# Mutating an antibody Fv against a stress-response A/B barrel protein

The target is a stress-response A/B barrel domain-containing protein from Ktedonobacteria.

Target sequence: MVTHVVLVQPKAETTKEQIETVLKQAQALKDIIPGIQDAHGGKNLSQHTQGYQYGLVMHFDSMQHLQEYLPHPAHLIVAKEIVSLSDNLIEFNLAQ

Starting Fv, numbered sequentially along each chain: VH: EVQLVQSGAEVKKPGSSVKVSCKASGGTFSLSAFSWVRQAPGQGLEWMGGIRPILDAINYAQKFQGRVTITADESTSTAYMELSSLRSEDTAVYYCARFQYDDSGPLKVSWGQGTLVTVSS VL: NFMLTQPHSVSESPGKTVTISCTRSSGSIGSYYVYWYQQRPGSAPTTVIYRNDKRPSGVPDRFSGSIDSSSNSASLTISGLKTEDEADYYCQSGDELNLIFVFGGGTKLTVL

Folding the sequences together gives this model.
Amino acid sequence: MVTHVVLVQPKAETTKEQIETVLKQAQALKDIIPGIQDAHGGKNLSQHTQGYQYGLVMHFDSMQHLQEYLPHPAHLIVAKEIVSLSDNLIEFNLAQ
Amino acid sequence: EVQLVQSGAEVKKPGSSVKVSCKASGGTFSLSAFSWVRQAPGQGLEWMGGIRPILDAINYAQKFQGRVTITADESTSTAYMELSSLRSEDTAVYYCARFQYDDSGPLKVSWGQGTLVTVSS
Amino acid sequence: NFMLTQPHSVSESPGKTVTISCTRSSGSIGSYYVYWYQQRPGSAPTTVIYRNDKRPSGVPDRFSGSIDSSSNSASLTISGLKTEDEADYYCQSGDELNLIFVFGGGTKLTVL
Repeated sequence: MVTHVVLVQPKAETTKEQIETVLKQAQALKDIIPGIQDAHGGKNLSQHTQGYQYGLVMHFDSMQHLQEYLPHPAHLIVAKEIVSLSDNLIEFNLAQ
Repeated sequence: EVQLVQSGAEVKKPGSSVKVSCKASGGTFSLSAFSWVRQAPGQGLEWMGGIRPILDAINYAQKFQGRVTITADESTSTAYMELSSLRSEDTAVYYCARFQYDDSGPLKVSWGQGTLVTVSS
Repeated sequence: NFMLTQPHSVSESPGKTVTISCTRSSGSIGSYYVYWYQQRPGSAPTTVIYRNDKRPSGVPDRFSGSIDSSSNSASLTISGLKTEDEADYYCQSGDELNLIFVFGGGTKLTVL
């Protein structure tokens, strides 16, 4: 199992509705792209966010499934939208 | 059928620059990754850098950092590689390679025909 | 930041089987897909294996690819060798997210 975490620092002009919509689209990728066990996205509830106010957590069956996800057309379309709404992103991947 | 057509051979003097084009047909251009790979006479394949146009994501091999510029133009479905401050050891065939993906995962890699760049005085 | 190591050359007789290895220096070979390319003199490379073990249309089934996690390597196996198989063979892998593509040094296959 591989855990894939993306922390999102939205642009000042990005609305709550915009970021929540794109995170919902990202979560829906589990129904399109093979090997996603689950996907969760939403507001960062920490007091120590450093501007990373939103995040996405996905669990993959294997490293190969994560590797297939990253260049997948459905993911790239969502990734482009997240990048356009964000000042910065942090990605963290962890193998179990 | 996916096809990559590169610009023609070039003869350059040391210290000049060369810009090689790679025109792609088939598939969605911006969803691909494009890689630039060169091969000096009698040598193996050497990766130079790559681009994923949809994200405007670019990375260069450390050896070429500062001398190579890779770009893409979605409106013409063309990737470019420019190598500056040319030396005789830059004499090589330059290839573009296209990595495409669909809902089933990675497809075979497509290669351009190669562009011979000769650097001589 | 890893390397792929291939033997410089291999040779074998027609009709026999050859295996070309591709050993990853650090990290797991299974982390990224492995591709194999054939290059005949004066020609551009062509893909003979993608996604570790898949053959493109038109590539004979005597070409096969495999991954061995215990030796941290990929292999290209060519059975029933023909003189037309004489070429250079390259393995390639890489980190798709960071646009890092790593090529092996290449293996010259001679069919005697």

Every structure and every verdict on binding here comes from computation, not experiment.

## VH L31M and VH D103G

VH L31 in CDR-H1 rests against target P73 and L76, while VH D103 in CDR-H3 grazes target H72. What happens with methionine and glycine in their places?

Prediction: Computed binding goes up, and this candidate becomes the baseline. VH M31 keeps both contacts and adds target I77. VH G103 has no stable partner, and VH Y101 loses target P71. Methionine's longer reach may help, but neither mutation can be credited separately.

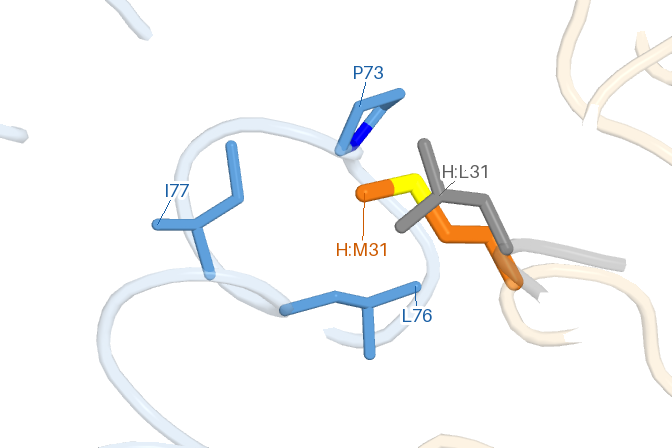
VH L31M beside target P73, L76 and I77, with the old side chain gray, the new one orange and target residues blue. Only one of the repeated predictions is pictured each time, with dashes for its possible hydrogen bonds; the text counts only contacts that most of the models share.

## VL S31D

VL S31 in CDR-L1 lies against target M63. How does a negatively charged aspartate fare here?

Prediction: The mutation is expected to help and is carried forward. VL D31 only brushes target M63 and Q64. VH Y101 trades target P73 for P71, and VL R51 loses its salt bridge to target E68. These contacts do not explain the gain.

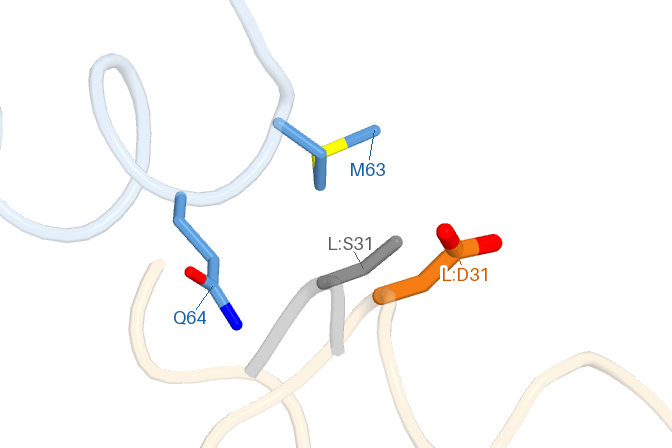
VL S31D beside target M63 and Q64.

## VL L97F

VL L97 in CDR-L3 meets target L70. What does an aromatic ring do in its place?

Prediction: It is predicted to boost binding and joins the baseline. VL F97 touches target H75 as well as L70, so the ring plausibly covers this patch more fully. Elsewhere, VH Y101 gains target P73, VH L107 gains target P71, and the VL R51 salt bridge returns. VH R52 and VH L55 release target L76, and VL G30 loses a backbone hydrogen bond to target Q64.

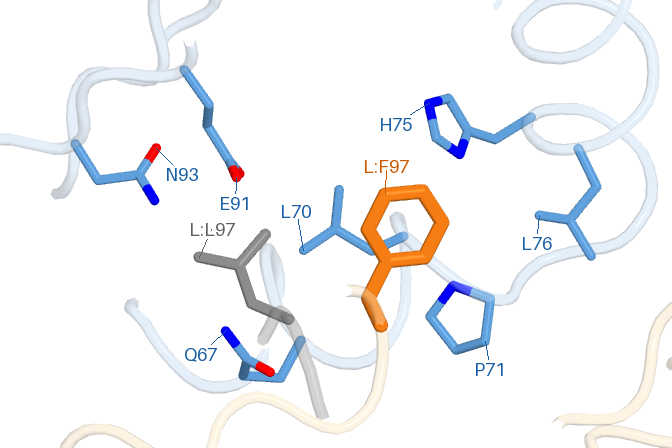
VL L97F among target residues including L70, P71 and H75.

## VL N98R

VL N98 in CDR-L3 hydrogen-bonds to target E91. What if that glutamate meets a positively charged arginine instead?

Prediction: This candidate is less likely to bind, by the model, so the asparagine stays. VL R98 forms a salt bridge with target E91, but VH L107 loses target P71 and VL Y33 loses target Q67. Accommodating the long side chain may cost more than the charge pair returns.

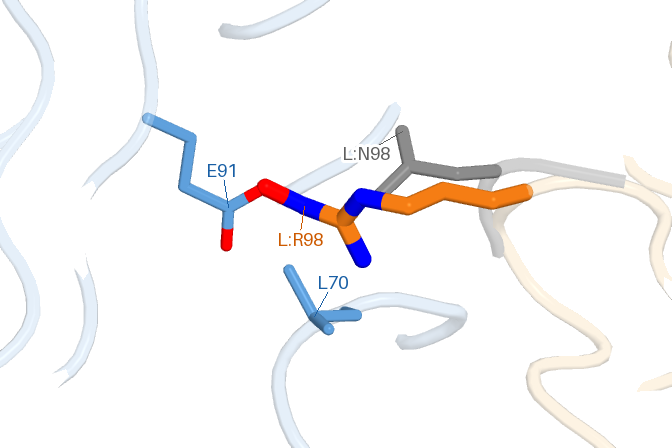
VL N98R beside target L70 and E91.

## VH M31W and VL E96Y

VH M31 covers target P73, L76 and I77, while VL E96 in CDR-L3 skims target P71. What follows when both become aromatic?

Prediction: Computed binding goes down sharply, and both mutations are dropped. VH W31 touches the same residues as methionine, and VL Y96 makes no lasting contact. Added bulk or the lost charge could be responsible, but this pair cannot show which position is at fault.

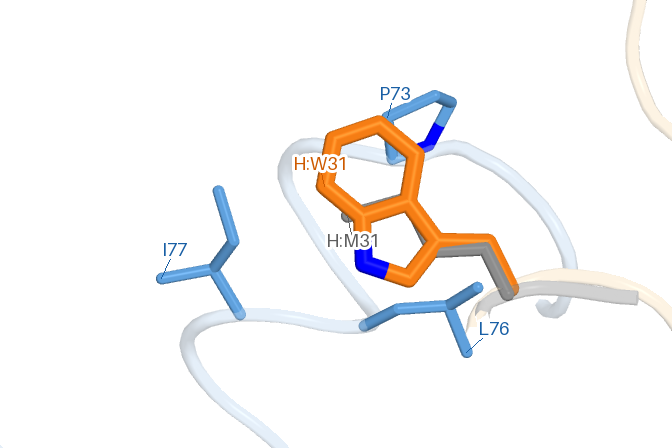
VH M31W beside target P73, L76 and I77.

## VL D31S

In the current baseline, VL D31 leans on target M63. Does returning to serine matter?

Prediction: Computed binding is essentially unchanged, and aspartate remains. VL S31 lightly touches target M63 and Q67, while VL Y32 loses M63. Aspartate's earlier advantage may depend on its surroundings, which now include VL F97.

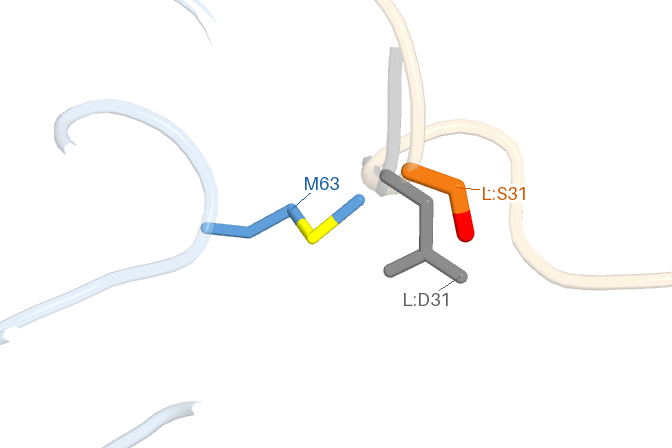
VL D31S beside target M63.

## VH Y101S and VL F97K

VH Y101 in CDR-H3 spans target P71, H72 and P73, and VL F97 covers target L70 and H75. How do serine and lysine compare with these rings?

Prediction: The candidate is far inferior by the score and is discarded. The model finds no reliable binding arrangement, so new contacts cannot be read. Losing both rings probably removes important packing, though their separate contributions are unknown.

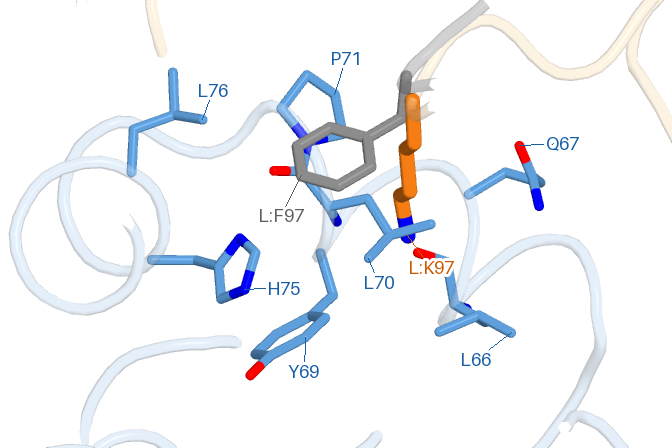
VL F97K, superimposed on the baseline's pose, near target residues including L70 and H75.

## VH L55F

VH L55 in CDR-H2 sits against target A79 and K80. What does phenylalanine bring to this stretch of helix?

Prediction: It is expected to hurt greatly, so leucine is retained. VH F55 keeps those neighbors and adds target L76, which leaves the drop unexplained. Perhaps the rigid ring fits the helix poorly despite touching more of it.

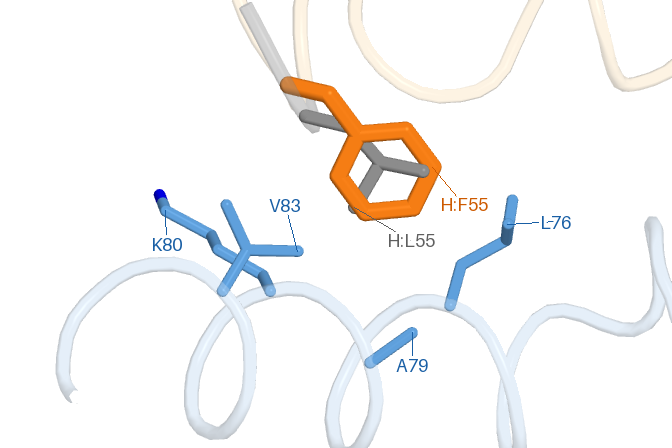
VH L55F beside target L76, A79, K80 and V83.

## VH G103I

VH G103 has no consistent contact with the target. Does a branched, hydrophobic isoleucine change anything?

Prediction: The two designs are about level by the score, and glycine stays. VH I103 also finds no stable partner, suggesting that this position lies outside the working interface.

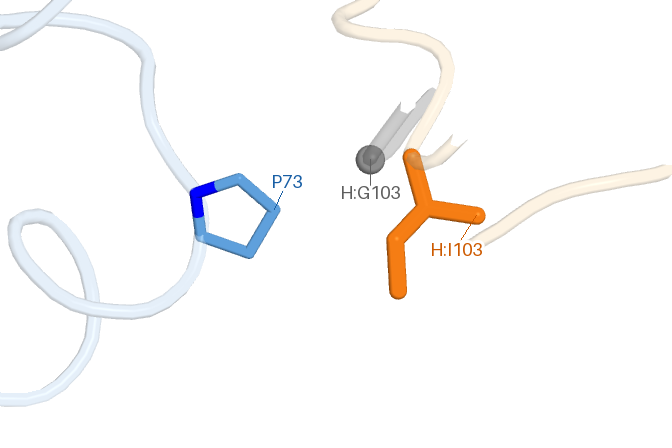
VH G103I with target P73.

## VH L107Y

VH L107 in CDR-H3 touches target P71. How does tyrosine do here?

Prediction: It is expected neither to help nor to hurt, and is not adopted. VH Y107 makes no persistent contact, and VH Y101 loses target P73. Those particular contacts appear dispensable.

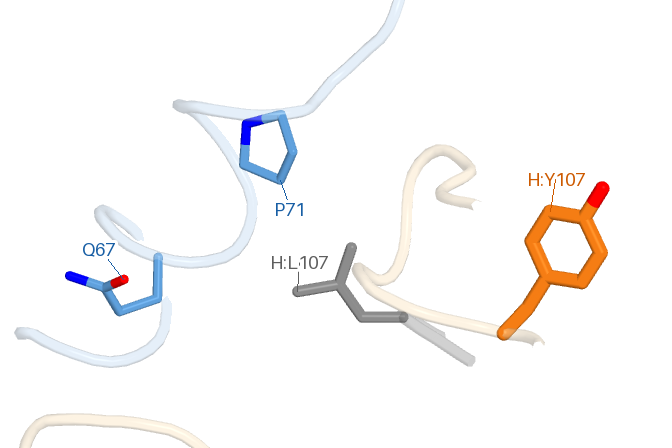
VH L107Y with target Q67 and P71.

## VL E96W

VL E96 makes only glancing contact with target P71. What happens when tryptophan replaces it?

Prediction: The mutation is predicted to diminish binding severely and is rejected. VL W96 settles against target P71, but VH Y101 loses that proline and VL Y32 loses target M63. A bulky ring may disturb neighboring loops, or the negative charge may matter. Either could also apply to the candidate containing VL E96Y.

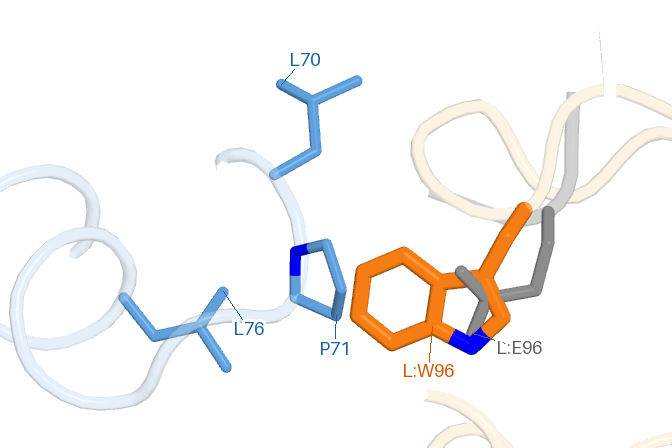
VL E96W beside target L70, P71 and L76.

## VL Y32V

VL Y32 in CDR-L1 lies across target M63 and Q67. What is the effect of a smaller valine?

Prediction: Computed binding goes down, so the baseline keeps tyrosine. VL V32 misses target M63 and scarcely reaches Q67. It probably lacks the broad face needed to cover this helical surface.

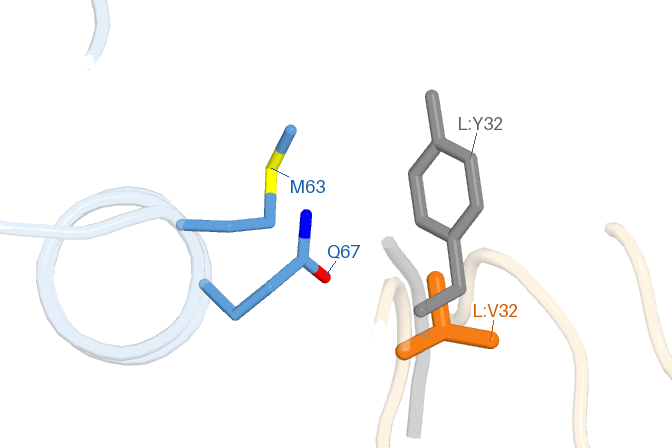
VL Y32V beside target M63 and Q67.

## VL D31Y

VL D31 contacts target M63. What if that methionine is offered a tyrosine ring?

Prediction: The candidate is about as likely to bind, by the model, and the baseline stands. VL Y31 rests on the same methionine. With serine, aspartate and tyrosine now comparable, the position seems tolerant.

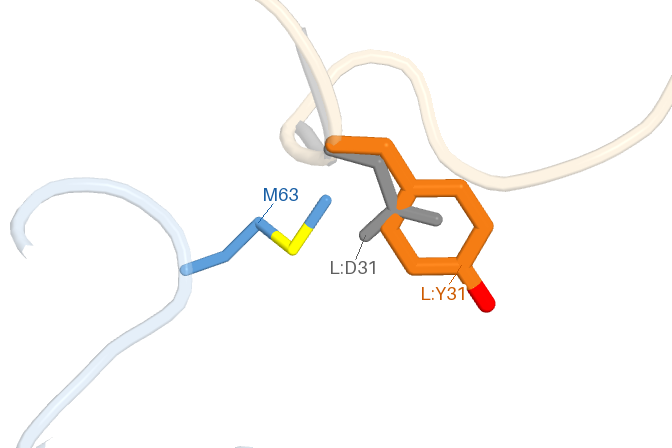
VL D31Y beside target M63.

## VL N98L

VL N98 supplies a hydrogen bond to target E91. How does leucine, similar in size but nonpolar, compare?

Prediction: Leucine is inferior by the score and is set aside. VL L98 holds no steady contact. VL D31 gains a backbone hydrogen bond to target Q67, but VH Y101, VH L107 and VL Y32 lose target P73, P71 and M63, respectively. Together with the arginine result, this suggests that the site favors a compact polar side chain.

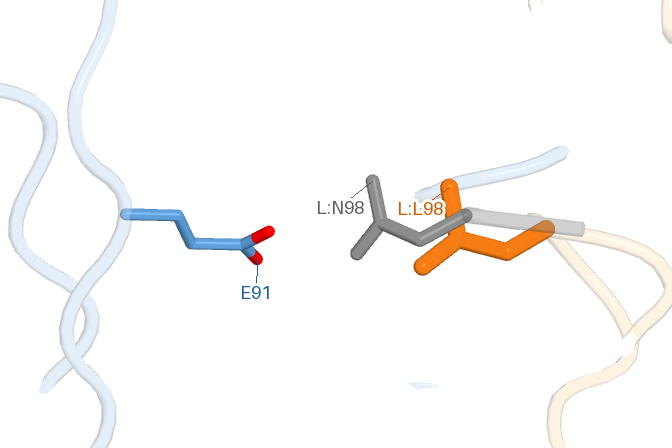
VL N98L with target E91.

## VL Y32M and VL E96F

VL Y32 covers target M63 and Q67, and VL E96 just reaches target P71. What do methionine and phenylalanine do together?

Prediction: By the model, this candidate is far less likely to bind, and neither mutation is kept. VL M32 merely grazes target Q67, VL F96 has no stable partner, and VL N98 loses its hydrogen bond to target E91. VL D31 gains a backbone hydrogen bond to target Q67, and VL R51 packs against target E68. The single mutations at these positions suggest that both changes could contribute.

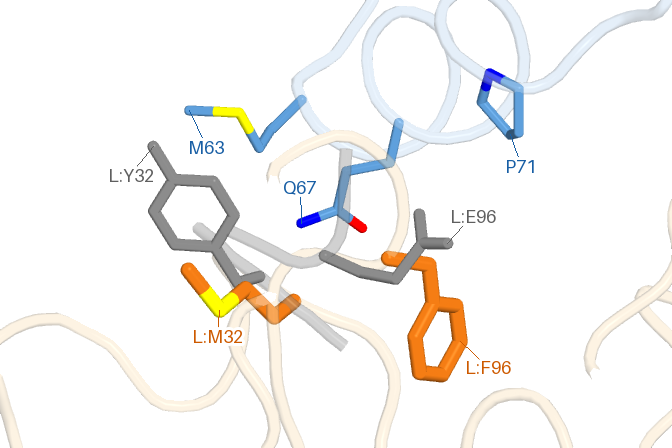
VL Y32M and VL E96F with target M63, Q67 and P71.

## VH G103E

VH G103 stays largely clear of the target. Does a negatively charged glutamate make a difference?

Prediction: Computed binding holds roughly steady, and glycine remains. VH E103 likewise makes no lasting contact. This indifference hints that VH L31M drove the first gain, although it is never tested alone.

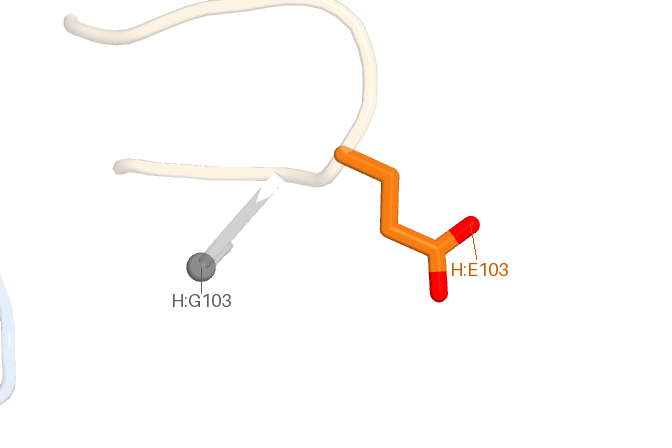
VH G103E, with the baseline superimposed on the new pose and no target residue near enough to draw.

## What this target wants from a binder

The best design carries VH L31M, VH D103G, VL S31D and VL L97F. It is far superior to the start by the score, and its interface is predicted with confidence.

Final sequence: VH: EVQLVQSGAEVKKPGSSVKVSCKASGGTFSMSAFSWVRQAPGQGLEWMGGIRPILDAINYAQKFQGRVTITADESTSTAYMELSSLRSEDTAVYYCARFQYDGSGPLKVSWGQGTLVTVSS VL: NFMLTQPHSVSESPGKTVTISCTRSSGSIGDYYVYWYQQRPGSAPTTVIYRNDKRPSGVPDRFSGSIDSSSNSASLTISGLKTEDEADYYCQSGDEFNLIFVFGGGTKLTVL

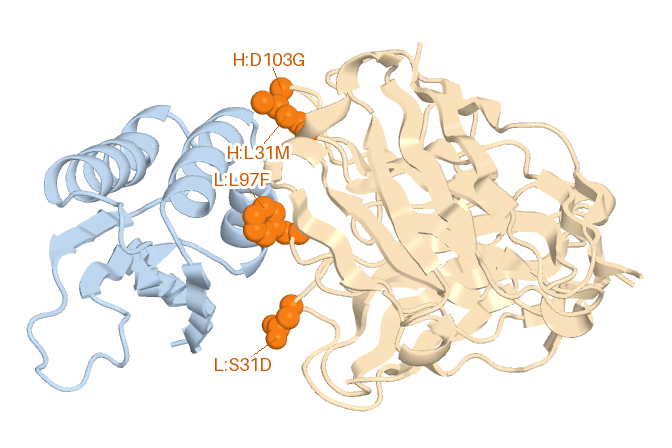
The final complex, with the target pale blue, the binder pale orange and side chains that differ from the start as orange spheres.

The predictions favor nonpolar packing across a mostly helical site. Aliphatic VH M31, I54 and L55 together cover target P73, L76, I77, A79 and K80. Aromatic rings suit VL 97 against target L70 and H75, VL 32 against target M63 and Q67, and probably VH 101 against target P71 through P73.

For polar contacts, they favor asparagine at VL 98 facing target E91. VL Y33 hydrogen-bonds to target E68 and VL R51 forms a salt bridge with it, though these two positions, like VH 54, are never varied.

The predictions argue against phenylalanine at VH 55, aromatic replacements for VL E96, shrinking VL Y32, arginine or leucine at VL 98, and removing the VH Y101 and VL F97 rings together. In the final design, VL 31, VH 103 and VH 107 tolerate the alternatives tried.